# A nanobody interface with a DUF433 protein

The target was a DUF433 domain-containing protein from Acidobacteriota.

Target sequence: MTSEYIEERNGGYYIAGTRISLDSVVYSFERGNSPEAIRQSFPLLKLSQIYGAIAFYLDHQTEIRQYLENEDRRIQESTVPLSEANPELWARLQRAREGLSKPRQ

Starting nanobody, numbered sequentially along the chain: QVQLQESGGGLVQAGGSLRLSCAVSGIPIYLYLMYWYRQAPGKQRELVAIINRFDKLKYADSAKGRFTISRDNTKNTVYLQMDNLKPEDTAVYYCNAANRDANYWGQGTQVTVSS

Modelled complex:
Amino acid sequence: MTSEYIEERNGGYYIAGTRISLDSVVYSFERGNSPEAIRQSFPLLKLSQIYGAIAFYLDHQTEIRQYLENEDRRIQESTVPLSEANPELWARLQRAREGLSKPRQ
Amino acid sequence: QVQLQESGGGLVQAGGSLRLSCAVSGIPIYLYLMYWYRQAPGKQRELVAIINRFDKLKYADSAKGRFTISRDNTKNTVYLQMDNLKPEDTAVYYCNAANRDANYWGQGTQVTVSS
Repeated sequence: MTSEYIEERNGGYYIAGTRISLDSVVYSFERGNSPEAIRQSFPLLKLSQIYGAIAFYLDHQTEIRQYLENEDRRIQESTVPLSEANPELWARLQRAREGLSKPRQ
Repeated sequence: QVQLQESGGGLVQAGGSLRLSCAVSGIPIYLYLMYWYRQAPGKQRELVAIINRFDKLKYADSAKGRFTISRDNTKNTVYLQMDNLKPEDTAVYYCNAANRDANYWGQGTQVTVSS
């Protein structure tokens, strides 16, 4: 499901034409942040994109909440130690992940 | 420039308690699943606890009943309260923040539990 403000890529919802997830806007909104406050946190978004994302969320709350819960579950399930399932792949990924996830080396 | 800074580690006697903190800058923690991992010398890094973006908690079997993960979104900080510590809990403890698009790690804090 999409709108002119929301696009789906690789099973995820994003603000159309950006790399910013719908998650970011929804979780900020659910904390009680105004669209204007959200824009301060995401200055590359236009205010219209933030209002459009919120409108999309409000029109599809049940579906989007389920999507967000499924995202969290998928991310949690991916933390099962790969080292037990595929030691060689784990070793390669460990080096790559440390290079990407560490503060500057 | 995202930074996760663990603190609160140290030396403690068995049966004692420690509270670890992970102070986060550069990202708001409420957009991420927050994890504690630990790694003892010669062992693989293992999951200790998770708090997801809906505040649902998960613990490794070794931590259940003794450890409590929590977060304070206002201070942008995640905590691990560790009670009834055992020598087997001796490890470097790491904070981790992850979502669909990003994965960040802290530098770790040493916890040493003397017998």

Every rise, fall or lack of change in affinity described here was a computational estimate, as was every structure, and none was measured.

## The binder's loops against the target's helices

The first step, L33→G in CDR1 of the binder, made predicted affinity fall sharply. Leucine had rested against D72, I75 and Q76 on a target helix, and with glycine the binder could not be placed reliably. Glycine offers no side chain to cover that surface and also loosens the backbone, either of which could have mattered. The starting design remained the incumbent, the best design so far and the basis for the next step.

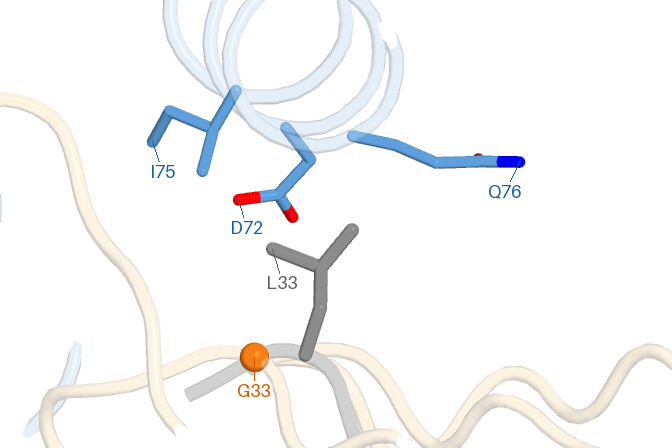
L33→G beside target residues D72, I75 and Q76, with the old side chain in gray, the new one in orange and the target's residues in blue. Dashes in these pictures mark polar contacts in a single prediction; the text counts only contacts that most of the models share.

With F54→Y in CDR2, predicted affinity fell. Phenylalanine had lain against the target's Y27, L68 and E69, whereas tyrosine kept only Y27. The binder moved, gaining a hydrogen bond from its R100 to the target's Y14 but losing the packing of its Y30 against Y27 and its N52 against D72. The added hydroxyl may have been hard to accommodate here, and the change was dropped.

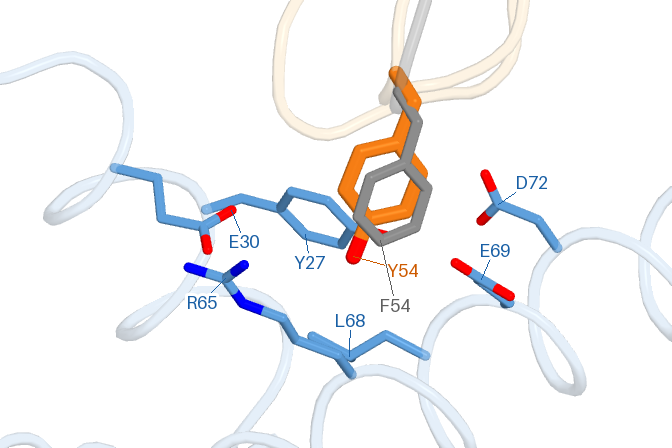
F54→Y with the target's Y27, L68, E69 and D72.

Predicted affinity rose after N99→T in CDR3. Asparagine had only grazed the target's I75, and threonine made no consistent contact, although the binding position shifted. Direct contacts did not explain the gain; the β-branched threonine may have influenced the shape of the loop. This variant became the incumbent.

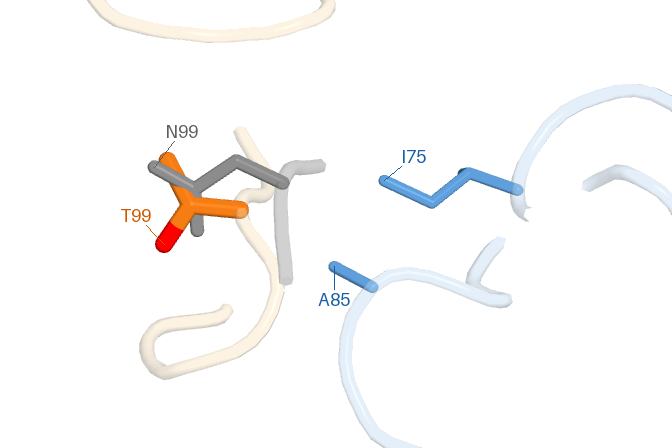
N99→T near the target's I75 and A85.

## Position 53 and its neighbours

R53→I in CDR2 brought a steep fall in predicted affinity. Arginine had formed salt bridges with the target's D23 and D72 and leaned against Y27 and D72, while its backbone was hydrogen-bonded to D72. The isoleucine variant gave no dependable model of the complex and was discarded. A short, uncharged side chain could not pair with the aspartates, which plausibly explained the loss.

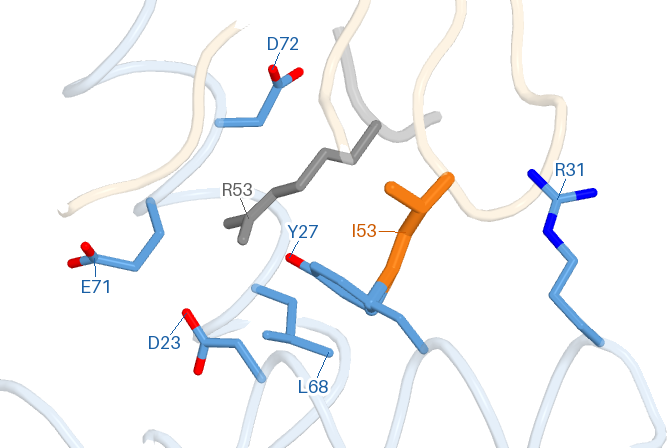
R53→I among the target's D23, Y27 and D72.

The next step, R53→L, also lowered predicted affinity greatly. Again no reliable arrangement emerged in place of the one with arginine's salt bridges. Leucine branches farther from the backbone than isoleucine, so β-branching was unlikely to have been the whole problem. The missing charge and reach were the likelier cause, and arginine stayed.

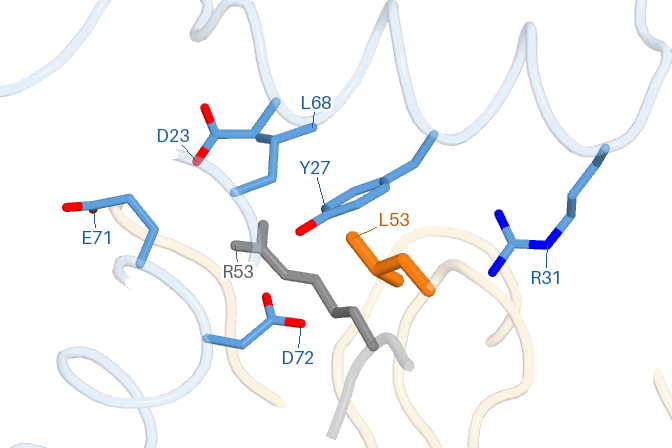
R53→L with the target's D23, Y27 and D72.

For L31→F/I50→V, in CDR1 and CDR2 respectively, predicted affinity dropped far below the incumbent's. L31 had touched the target's S24 and Y27; phenylalanine kept S24, left Y27 and reached S28, S41 and F42. Valine preserved isoleucine's contact with Q76. As the binder repositioned, its R53 gained a hydrogen bond to the target's Y27 and its D55 a salt bridge to the target's R31, while its F54 lost contact with D72. The broader contacts did not account for the fall, and neither change could be blamed alone. Both were set aside.

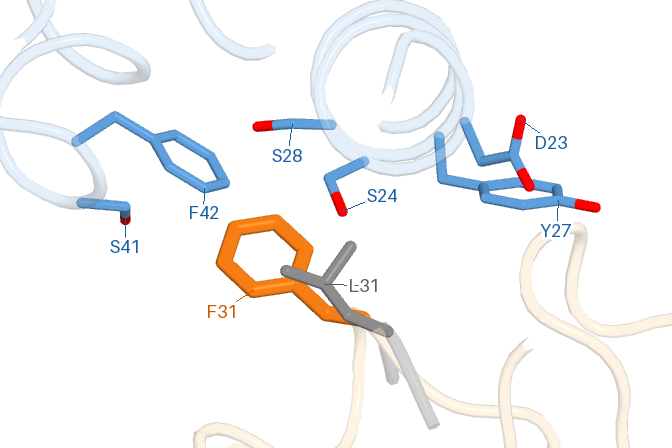
L31→F with the target's S24, Y27, S28, S41 and F42.

Combining I50→Q/R53→V caused a large fall in predicted affinity. The binder lost its well-defined placement, in which I50 had met the target's Q76 and R53 had bridged D23 and D72. Given the earlier replacements of arginine, valine alone might have been enough to do this, so the step said little about glutamine at position 50. Neither was kept.

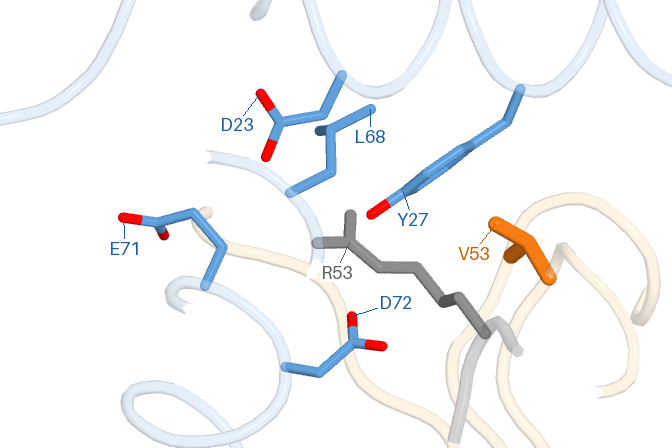
R53→V near the target's D23, Y27 and D72.

Predicted affinity fell steeply with R53→G/T99→N, and the complex again could not be modelled with confidence. Glycine removed the side chain that had paired with the target's aspartates, while asparagine undid the earlier gain in CDR3. Because N99 had been compatible with a defined complex in the starting design, the loss of arginine was the stronger suspect. The incumbent stood.

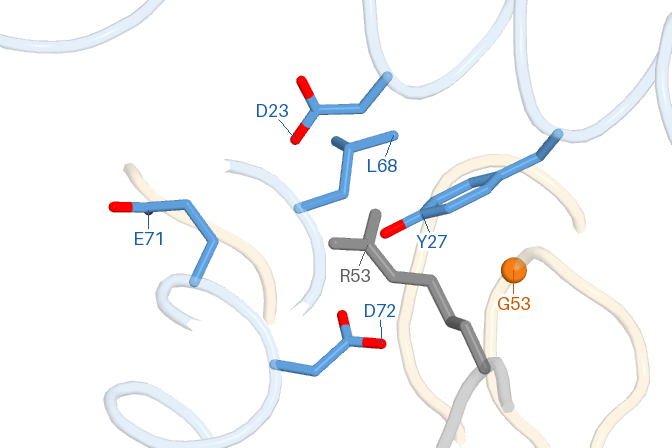
R53→G with the target's D23, Y27 and D72.

## Around the target's I75

L33→S sent predicted affinity sharply down. Where leucine had covered the target's D72 and I75, serine merely brushed I75. The binder settled differently, bringing its L31 against the target's F42 and its D55 into a salt bridge with the target's R31, but the backbone hydrogen bond from R53 to D72 disappeared. Together with the glycine result, this suggested that position 33 needed nonpolar bulk. Leucine was retained.

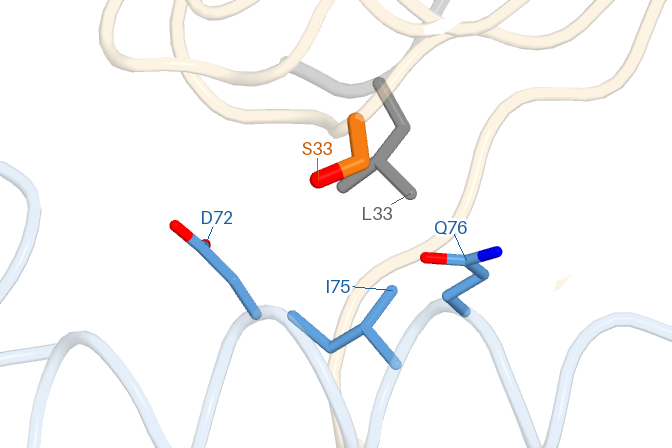
L33→S facing the target's D72, I75 and Q76.

The pair L57→I/T99→N produced a large drop in predicted affinity. Neither leucine nor isoleucine at CDR2 position 57 held a lasting contact with the target, and the restored asparagine only skimmed I75. Reversing the earlier threonine change probably contributed, but the contacts did not explain so large a fall, and the effect of L57→I was not isolated. The pair was rejected.

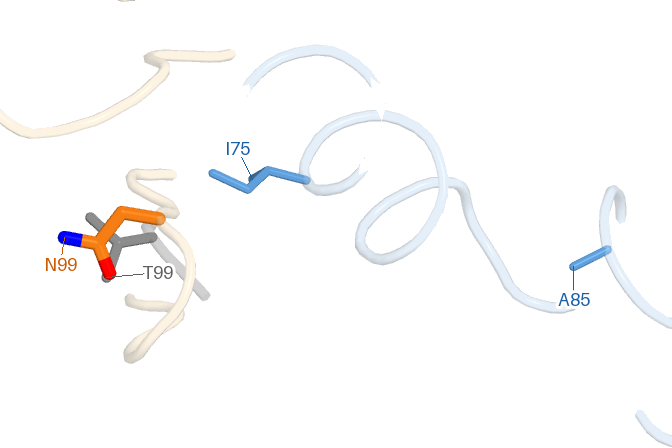
T99→N beside the target's I75 and A85.

After T99→M, predicted affinity fell. Threonine had stood clear of the target, whereas the longer methionine made glancing contact with S21, D23, S24 and I75. Both methionine and asparagine thus reached the target weakly and fared worse than threonine. The position may have mattered more for loop geometry than for direct contact, and T99 remained.

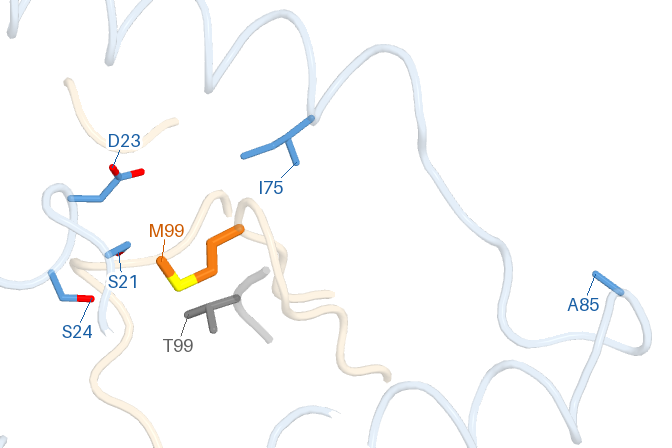
T99→M with the target's S21, D23, S24 and I75.

Y35→M, at the end of CDR1, left predicted affinity essentially unchanged. Tyrosine had been in marginal contact with the target's I75, while methionine settled against Q76 and T79. In the shifted complex, the binder's framework residue Y37 hydrogen-bonded to T79 and the backbone of Q76, and touched V80. Meanwhile, the binder's N52 lost its packing against D72, R53 its backbone hydrogen bond to D72, and F54 its contact with E69. Gains along one part of the helix apparently offset losses along another, and the incumbent kept its tyrosine.

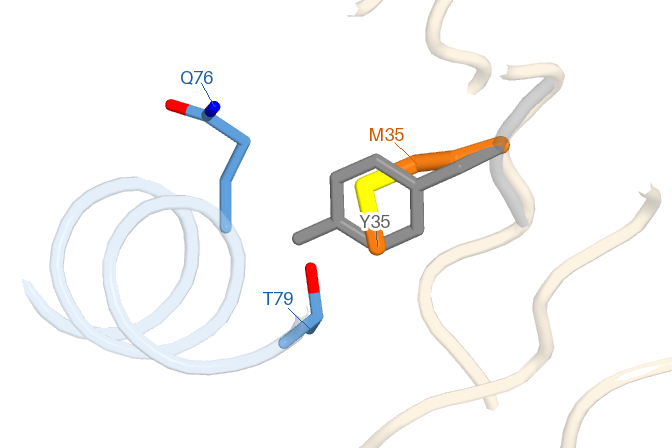
Y35→M with the target's Q76 and T79, the old binder laid onto the new pose.

With R100→L in CDR3, predicted affinity fell a long way. Arginine had made a salt bridge with the target's E71 and a hydrogen bond to the backbone of N10, despite lying near the positive R74. Leucine replaced these with packing against E71, R74 and I75. The binder's D101 also lost its hydrogen bond to the target's Y14, and R53 its salt bridge to D23, although R53 gained a hydrogen bond to Y27 and A98 a contact with T79. The polar network seemed worth more than the new packing and any relief from charge repulsion, so arginine stayed.

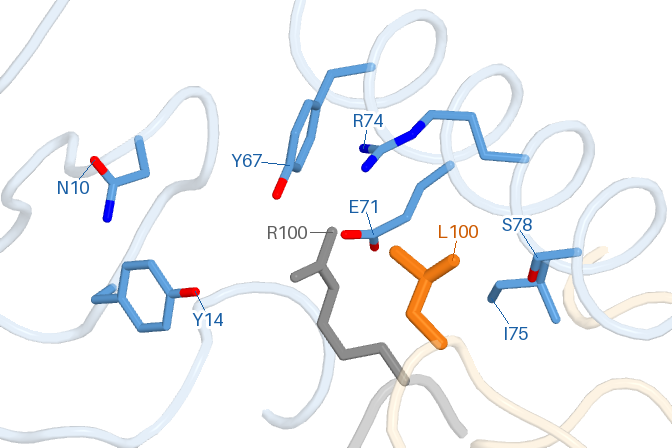
R100→L among the target's N10, Y14, E71, R74 and I75.

## The surface beside the target's Y27

F54→L raised predicted affinity. In the incumbent, phenylalanine had touched the target's Y27, L68, E69 and D72; leucine kept only Y27 and E69. The shrinking contact did not itself explain the rise. Since the larger tyrosine had done worse than phenylalanine, a compact aliphatic side chain may simply have fitted more easily. The leucine variant took over as incumbent.

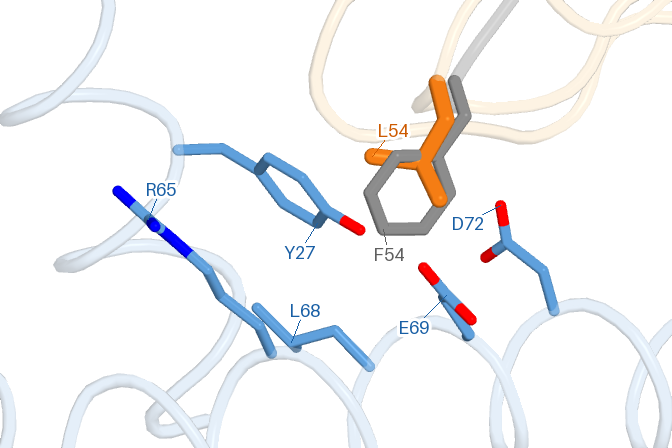
F54→L with the target's Y27, L68, E69 and D72.

Predicted affinity rose with L54→V/K58→T, both in CDR2. Valine traded leucine's packing against the target's Y27 and E69 for light contact with Y27 and D72. Threonine gave up lysine's hydrogen bond to the backbone of the target's E84 and just reached Q76. These sparser contacts offered no clear reason for the gain. The result was consistent with a preference for less bulk at position 54, but the credit could not be divided. Both changes passed into the new incumbent.

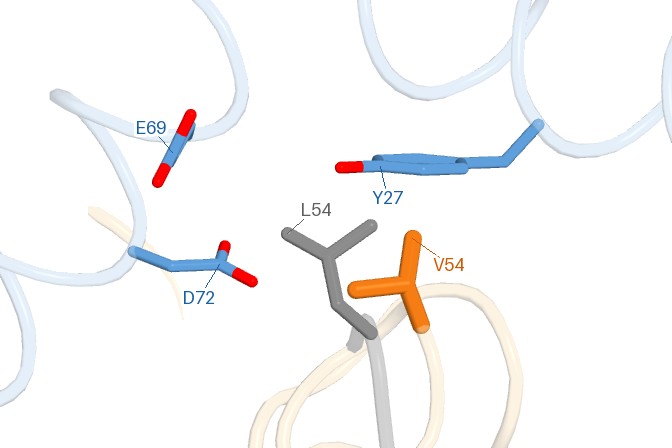
L54→V near the target's Y27, E69 and D72.

L31→W/N52→H, in CDR1 and CDR2, led to a fall in predicted affinity. Tryptophan kept leucine's contact with the target's S24, extended to S41 and F42, and hydrogen-bonded to S28. N52 had both packed against and hydrogen-bonded to the target's D72, but histidine only brushed D72 and Q76, while the binder's V54 gained a backbone hydrogen bond to D72. Losing asparagine's interaction may have outweighed the gains. However, both steps that put an aromatic residue at position 31 had fared poorly, so tryptophan could not be cleared. The incumbent was retained.

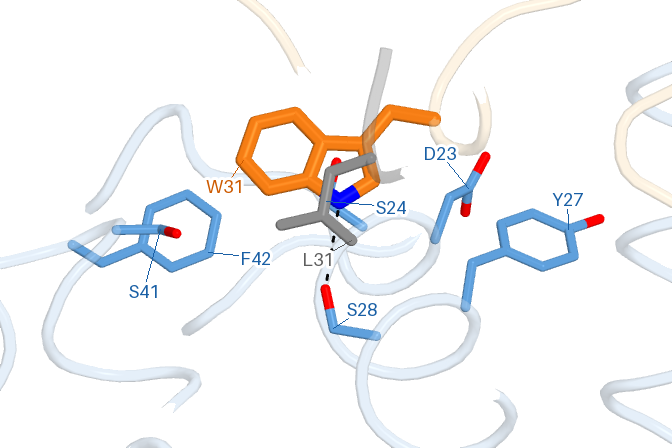
L31→W with the target's S24, S28, S41 and F42.

## The assembled interface

The best design overall carried F54→V/K58→T/N99→T. Its predicted affinity was far above that of the starting nanobody, and its interface was modelled with confidence.

Final sequence: QVQLQESGGGLVQAGGSLRLSCAVSGIPIYLYLMYWYRQAPGKQRELVAIINRVDKLTYADSAKGRFTISRDNTKNTVYLQMDNLKPEDTAVYYCNAATRDANYWGQGTQVTVSS

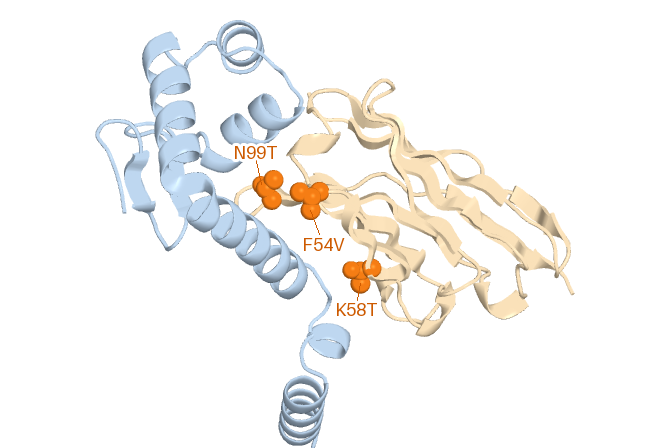
The whole final complex, with the target in pale blue, the binder in pale orange and the side chains that differ from the start as orange spheres.

The predictions favored a binder with two arginines facing the target's acidic residues: R53 between D23 and D72, and R100 at E71 and the backbone of N10. They also favored leucine at binder position 33 to cover the target's D72, I75 and Q76. Every tested replacement at these three positions brought a large fall in predicted affinity.

In the final model, supporting contacts came from the binder's Y30 against the target's Y27, S28 and R31, its L31 against S24, and its I50 against Q76. Hydrogen bonds joined the binder's N52 to the target's D72, Y35 and Y37 to T79, the L47 backbone to E84, and D101 to Y14. Their individual worth was less certain, and methionine served about as well as tyrosine at position 35.

At the margins, the predictions favored a compact aliphatic residue at 54 and threonine at 99, with threonine at 58 supported only alongside V54. They argued against removing either arginine, shrinking L33, or placing an aromatic ring at 54, and more tentatively against the pairs that put one at 31. On this target, additional contact alone was a poor guide to predicted affinity.